The target is a Uma2 family endonuclease from an Anaerolineae bacterium.

Target sequence: MVSQTNPIQAVRTAEEFDAFLAQFHTGDEIYEFIGGEIVEVPSNPYASEVGGTIFFFFKLFVREHAIAGHVTPADGGYWVSGERYAPDVAYISQERLPEPITKGYCPNPPNLAVEVVSDETSSEELNRLRWKITNYLAAETVAWVVFPVSQRVEVYVPGQPVQLLGIDDTLDGGTILPGFQLPVREIFK

Starting minibinder: SEEELRRELEQIQAAMVEIVKQFLAKIRSGEGPSADDYKEFKEQLEPLPARYERYLEEYIEARGR

In silico complex, binder last:
């Protein structure tokens, strides 16, 4: 099968996505498999910086508390509810990832995923995020959706209503990273 | 009505999550859904994401943000 786009193949399987990555992907692009489609992950410099700041604080916390889990930046990929995601930041426990994955995507979902919005006015991006949130929650993954322009965060915990955090609020690691706290203001400095 | 909006959002989210879980339990044992399965899955969920977004916008406005 030629890898060029074909309208009939707009909806594809996760297995076809894995084969695409193994055979054709040699560049720096980050891809996801969302709703049956291969999608290149959008980004911009500020969204990337915001993600990097969150990664820094997660990694610092994990190191300082000798936590055995793993923190991945944007190019770390995970299997989530039959799809393939590359959240901007993720934490995955040692129990879910006992051995490093050196090729392809991690076959277990992260415990916590952070998605940083690139274009808050893009209904397409926001619709994909809503699909991803549902699949994260179905996989028992906590999801943080970060809006850099609006300077707010939506927190999705399985079985709980959405929490809306503004600039004066503090993100809490909950049961996944007990004791972790990150003032929302610090994300956007 | 802020508390009522929160309850609506929770109910819609729970419904979507349950549909995803049932869909995956029905289809997979180590593989993801097929292209035709995704089409059917999207059709089953179709009204819920738009309803969630509408209530979320109302909830954000109710909080004055």
């Amino acid at each position: 099968m030629v890898s060029q786009t074909n309208p009939i193949q707009a909806v594809r399987t996760a297995e076809e996505f894995d084969a695409f990555l193994a055979q054709f992907h040699t560049g720096d692009e980050i891809y996801e498999f969302i709703g049956g489609e291969i999608v290149e992950v959008p980004s911009n410099p500020y969204a990337s910086e915001v993600g990097g700041t969150i990664f820094f604080f997660f990694k610092l916390f994990v190191r300082e508390h000798a936590i055995a889990g793993h923190v991945t930046p944007a190019d770390g990929g995970y299997w989530v509810s039959g799809e393939r995601y590359a959240p901007d930041v993720a934490y995955i426990s040692q129990e879910r990832l006992p051995e490093p994955i050196t090729k392809g995507y991690c076959p277990n979902p992260p415990n916590l995923a952070v998605e940083v919005v690139s274009d808050e006015t893009s209904s397409e991006e926001l619709n994909r995020l809503r699909w991803k949130i549902t699949n994260y929650l179905a996989a028992e993954t906590v999801a943080w959706v970060v809006f850099p322009v609006s300077q707010r965060v939506e927190v999705y915990v399985p079985g709980q209503p959405v929490q809306l955090l503004g600039i004066d609020d503090t993100l809490d690691g909950g049961t996944i990273l007990p004791g972790f706290q990150l003032p929302v203001r610090e994300i956007f400095k | 009505s802020e508390e009522e909006l929160r309850r609506e959002l929770e109910q819609i989210q729970a419904a979507m999550v349950e549909i995803v879980k049932q869909f995956l339990a029905k289809i997979r044992s180590g593989e993801g859904p097929s292209a035709d399965d995704y089409k059917e899955f999207k059709e089953q969920l179709e009204p819920l994401p738009a309803r969630y977004e509408r209530y979320l916008e109302e909830y954000i406005e109710a909080r004055g943000r």

Every structure and binding outcome here comes from a computer prediction rather than a measurement.

## Step 1: Changing charges

R6→F + E10→K + A35→E + E53→R is predicted to be strongly deleterious. In the starting design, the binder's E10 rests against target P161, and its E53 forms a salt bridge with target R130. The variant cannot be placed reliably. An arginine facing R130 may be repelled, though any of the substitutions could contribute.

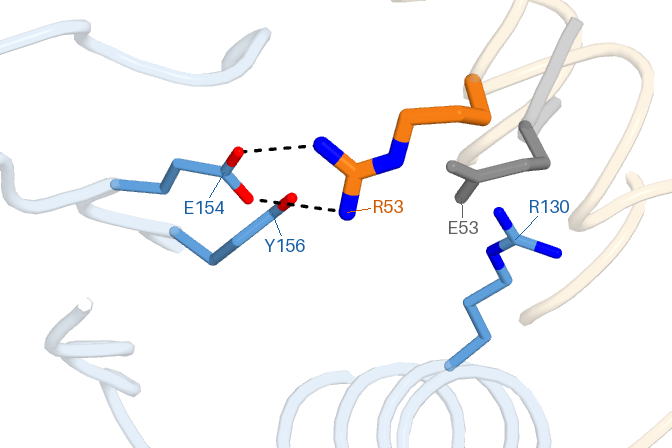
E53→R beside target R130, E154 and Y156, with the old side chain gray, the new one orange and target residues blue. Only one of the repeated predictions is pictured each time, with dashes for its possible hydrogen bonds; some don't hold up in repeat predictions, and the text doesn't count them.

## Step 2: Along the second helix

With L45→M + Y59→D + I60→Q + R63→M, computed binding drops sharply. Binder L45 originally lies against target W131, while Y59 and R63 meet target L164. No dependable complex emerges, perhaps partly because aspartate is a poor partner for leucine.

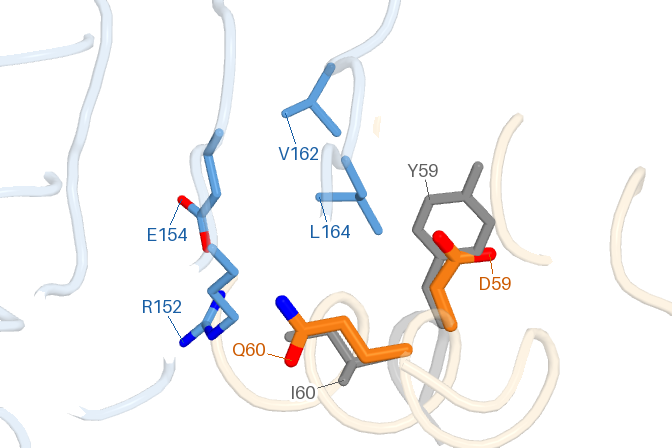
I60→Q and Y59→D near target R152, E154, V162 and L164.

## Step 3: Mostly the first helix

Computed binding goes down with L9→I + E10→T + M16→N + Y59→F. The binder shifts, and its shorter T10 and N16 only graze target P161 and T134, where their predecessors packed. Binder F59 still meets target L164, so looser packing along the first helix is a plausible cause.

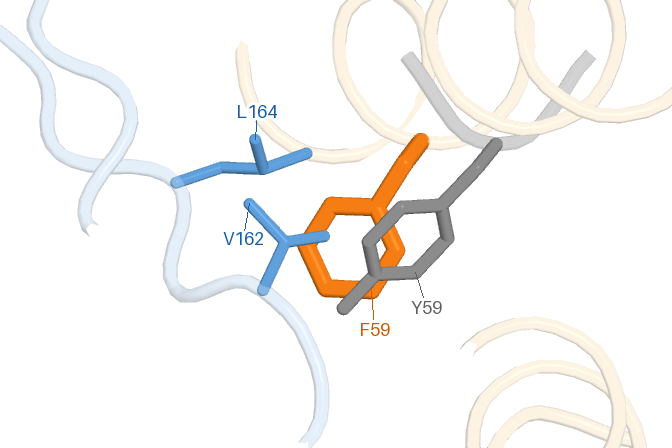
Y59→F beside target V162 and L164.

## Step 4: Swapping rings

L24→G + Y38→W + Y59→F + I60→V is predicted to be deleterious. Binder Y38 fits against target F33, G35, G36 and E83 and hydrogen-bonds to the G82 backbone. Tryptophan reaches target W131 but gives up F33, G36 and that bond, suggesting a poorer fit. The new glycine also loses touch with target S81.

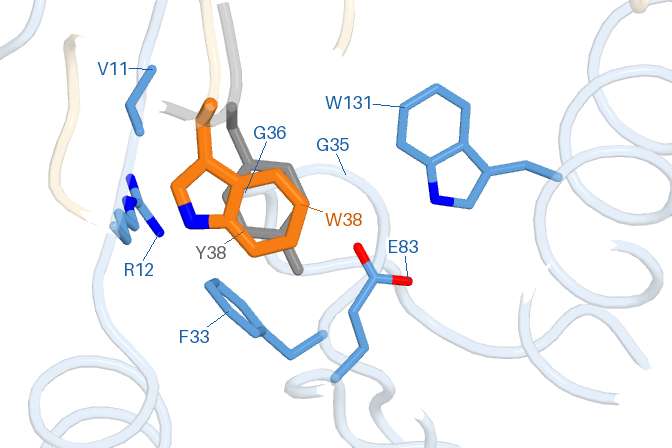
Y38→W among target F33, G35, G36, E83 and W131.

## Step 5: Both helices and the loop

M16→S + G32→W + Y38→S + E53→D lowers computed binding. Binder D53 keeps the salt bridge to target R130, S16 still touches target T134, and W32 finds target E15. The likelier problem is the binder's S38, which seems too short to replace the tyrosine's contacts.

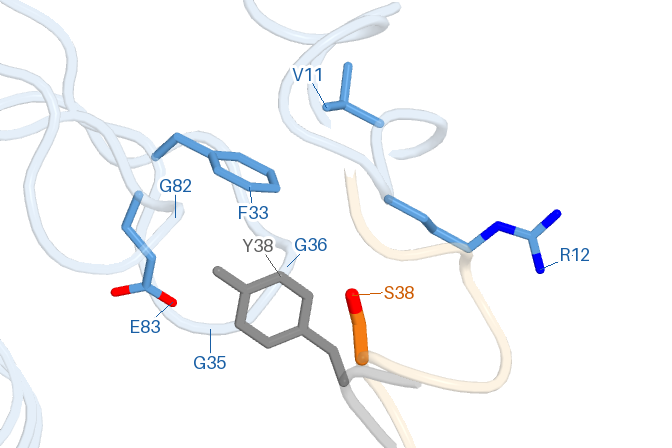
Y38→S near target F33, G35, G36, G82 and E83.

## Step 6: Moving aromatics

For Q13→I + Y38→D + F41→S + L45→Y, computed binding goes down. Binder I13 cannot make glutamine's hydrogen bond to target T134, D38 lands near the similarly negative target E37, and S41 loses the packing on target W131. The binder shifts, and new hydrogen bonds from its Y45 to the target backbone apparently do not compensate.

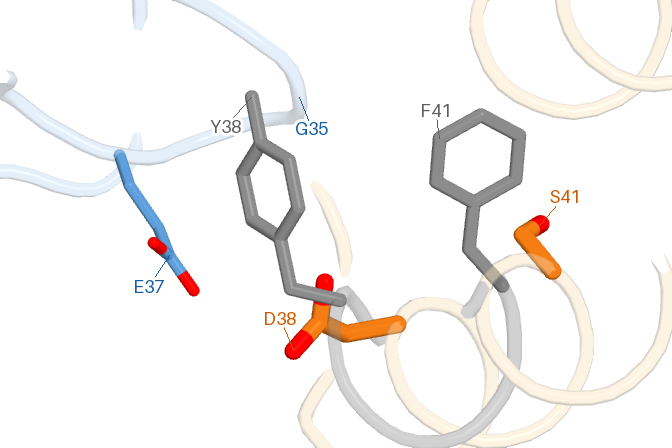
Y38→D and F41→S near target G35 and E37, with the old binder overlaid on the new pose.

## Step 7: Positions 6 and 10

R6→Q + E10→F is predicted to be beneficial. Binder Q6 settles against target P161, which arginine only brushed, and F10 extends the glutamate's contact across target G159, Q160 and P161. Aromatic rings often stack well on proline and flat backbone, which may explain the gain even as binder Y38 loses some contacts. This variant replaces the starting design as the current lead.

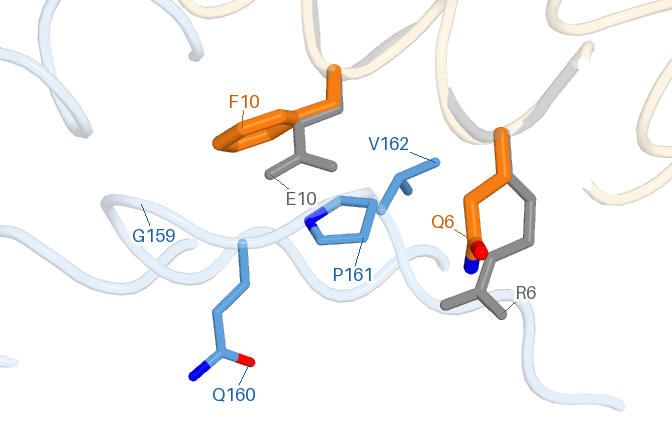
E10→F and R6→Q against target G159, Q160, P161 and V162.

## Step 8: Two leucines

L9→F + L24→Y sends computed binding down. Binder F9 presses more closely on target V162, and Y24 reaches beyond target S81 to G82 and E83, hydrogen-bonding to the latter. Binder Q13 loses a hydrogen bond to the target's Q160 backbone, but the contacts do not clearly explain the decline.

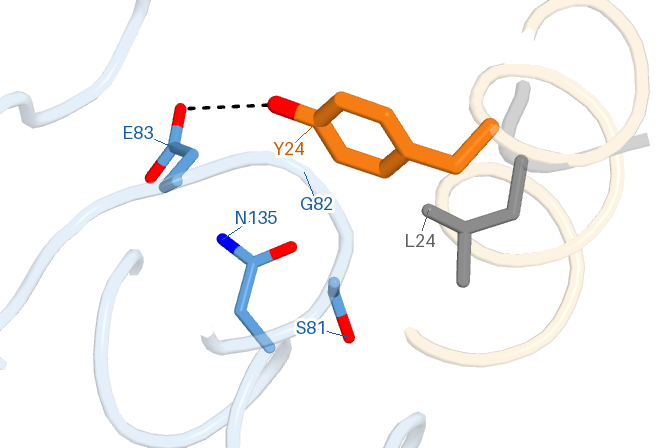
L24→Y beside target S81, G82, E83 and N135.

## Step 9: Positions 21, 49 and 56

With K21→R + P49→I + L56→K, computed binding rises sharply. Where proline made no lasting contact, binder I49 lies against target N127, R130 and W131, and removing proline may also steady the helix. Binder R21 forms a salt bridge with target E140. Binder K56, replacing a loosely touching leucine, forms another with target E154, despite the target's positive R130 and R152 nearby. The credit cannot be divided, and all three substitutions enter the current lead.

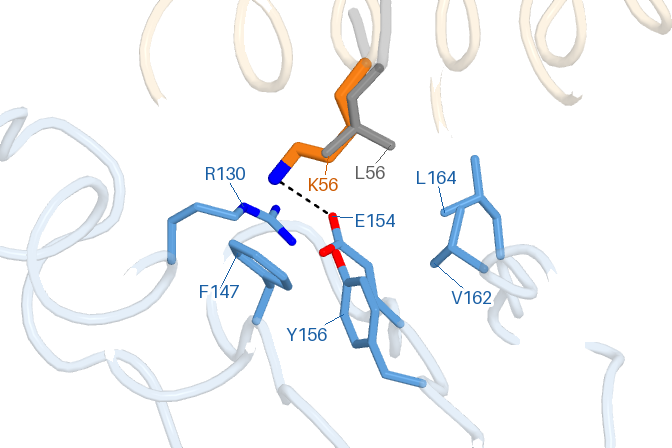
L56→K among target R130, E154, Y156 and L164.

## Step 10: Positions 24, 53 and 64

L24→V + E53→M + G64→R is predicted to be neutral. Binder V24 keeps the contact with target S81, while M53 trades the salt bridge to target R130 for packing against it. That charge pair looks dispensable here, and the current lead stays.

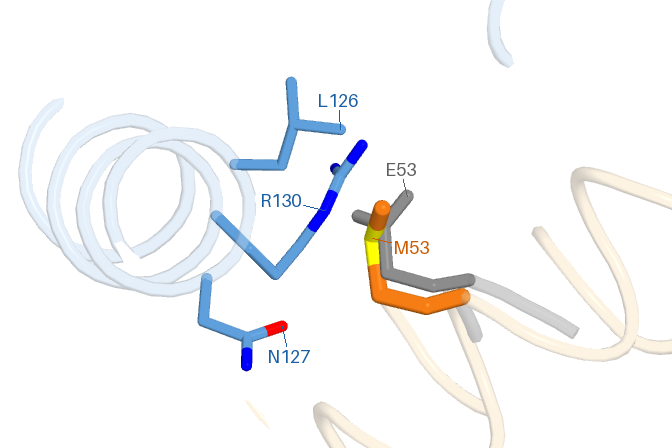
E53→M near target L126, N127 and R130.

## Step 11: Aromatics on the first helix

Computed binding falls steeply with L9→Y + F10→Y + V17→F. In the current lead, binder V17 nestles against target L137 and A138, and F10 covers the target loop around P161. The larger side chains may crowd this face, but there is no trustworthy complex to confirm it.

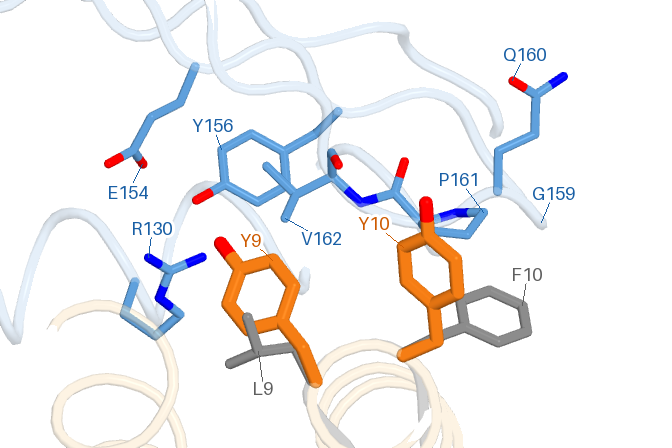
F10→Y and L9→Y near target G159 through V162, with the variant overlaid on the earlier design's pose.

## Step 12: Back to the second helix

E40→D + F41→H + Y59→W + G64→R raises computed binding. Binder W59 spans target V162 as well as L164, H41 preserves the ring contact with target W131, and D40 and R64 make no stable contact. Elsewhere, binder Q6 gains a hydrogen bond to the target's V162 backbone, and Q13 switches its hydrogen bonding from target Q160 to R130 and T134. The broader ring at 59 may help, though it is not tested alone. All four substitutions join the current lead.

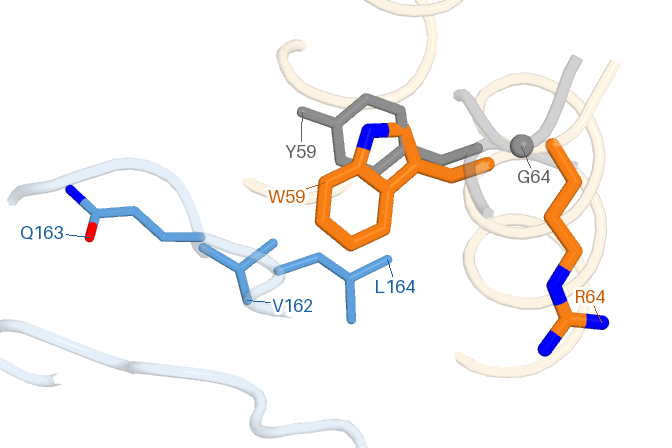
Y59→W and G64→R with target V162, Q163 and L164.

## Step 13: Two arginines and an alanine

R28→K + A35→Q + R65→Q leaves computed binding about level. Binder positions 28 and 65 have no lasting target contact before or after. Binder Q35 keeps alanine's contact with target R12 and adds hydrogen bonds to the R12 and G36 backbone, without evident benefit.

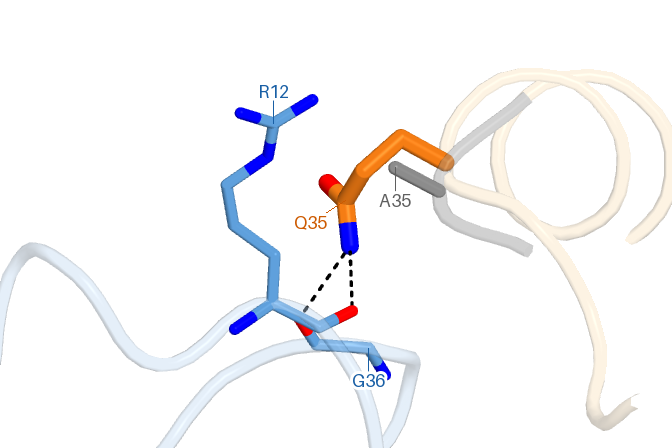
A35→Q beside target R12 and G36.

## Step 14: Shorter side chains

The prediction for L24→G + E53→S + R63→K is neutral. The binder gives up its contact with target S81, its salt bridge to R130 and a hydrogen bond to the L164 backbone. These may matter little, or new packing by binder V20 and R21 may offset them.

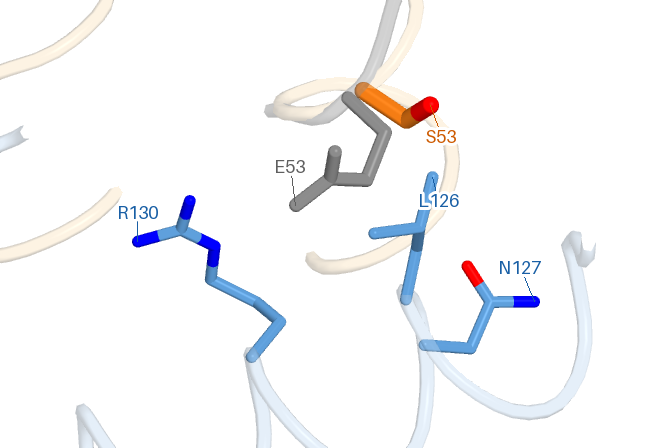
E53→S near target L126, N127 and R130.

## Step 15: Across the binder

L9→K + E31→D + A35→G + L45→F is predicted to be strongly deleterious. Beforehand, binder L9 skims target V162, A35 touches target R12 and L45 meets target W131; afterward, no convincing placement is found. Lysine and glycine might unsettle the helices, or phenylalanine might crowd W131.

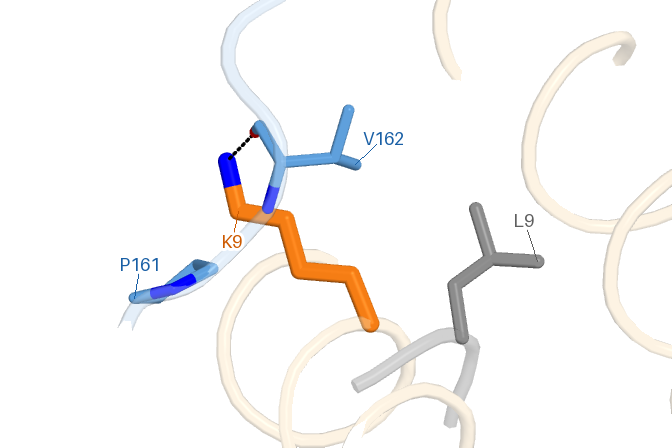
L9→K near target P161 and V162.

## Step 16: Positions 35 and 38

Computed binding hardly moves with A35→Q + Y38→R. Binder Q35 only brushes target R12. Binder R38 loses the tyrosine's contacts with target G35, E83 and W131 but still lies against F33 and G36. Tryptophan, serine and aspartate all missed that pair, so it may be the part that counts.

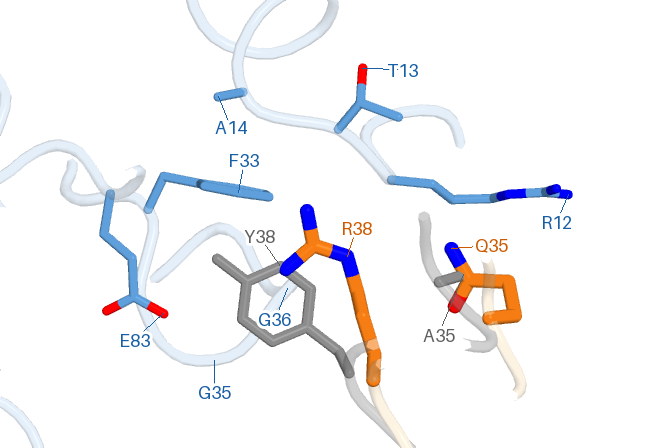
Y38→R and A35→Q among target R12, F33, G35, G36 and E83.

## Step 17: Positions 24 and 35

L24→V + A35→Q is predicted to be neutral. Valine maintains leucine's contact with target S81, and glutamine again bonds to the target backbone at R12 and G36, while binder Q13 loses its bond to target R130. Neither substitution is kept.

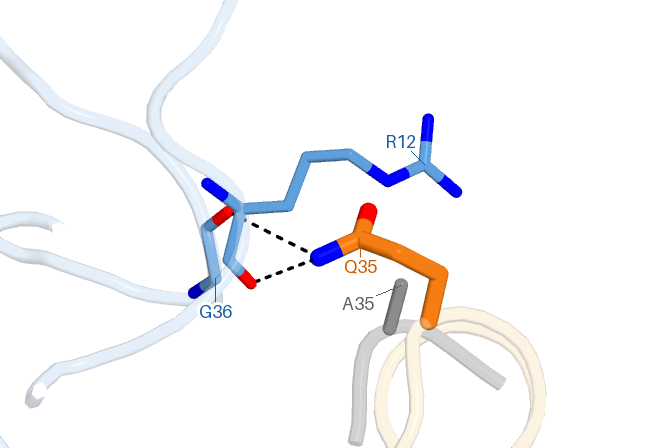
A35→Q next to target R12 and G36.

## What this target wants

The best design comes from step 12, with computed binding far above the start. It carries R6→Q + E10→F + K21→R + E40→D + F41→H + P49→I + L56→K + Y59→W + G64→R.

Final sequence: SEEELQRELFQIQAAMVEIVRQFLAKIRSGEGPSADDYKDHKEQLEPLIARYERYKEEWIEARRR

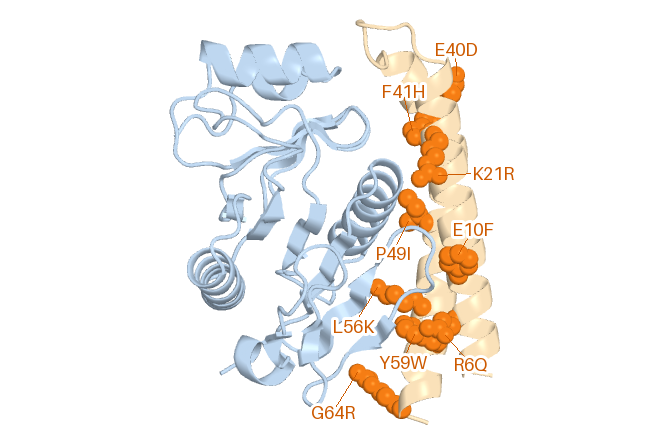
The final complex, with the target pale blue, the binder pale orange and side chains that differ from the start as orange spheres.

Because substitutions came in groups, preferences at single positions are inferences. On the binder's first helix, the predictions favor phenylalanine at 10 over target P161, hydrogen-bonding glutamines at 6 and 13, compact hydrophobic residues at 17 and 20 against target A138, and a positive charge at 21 for target E140.

On the second helix, they favor tyrosine or arginine at 38 to reach target F33 and G36. Around target W131, they favor a ring at 41, lysine at 42, leucine at 45 and isoleucine at 49. Lysine at 56 suits target E154, and tryptophan at 59 suits target V162 and L164.

Binder positions 24 and 53 tolerate smaller residues, and extra hydrogen bonds from 35 bring no computed gain. The predictions disfavor combinations that replace binder L9 or L45, enlarge 17 or 24, put serine, aspartate or tryptophan at 38, or set an arginine at 53 opposite target R130.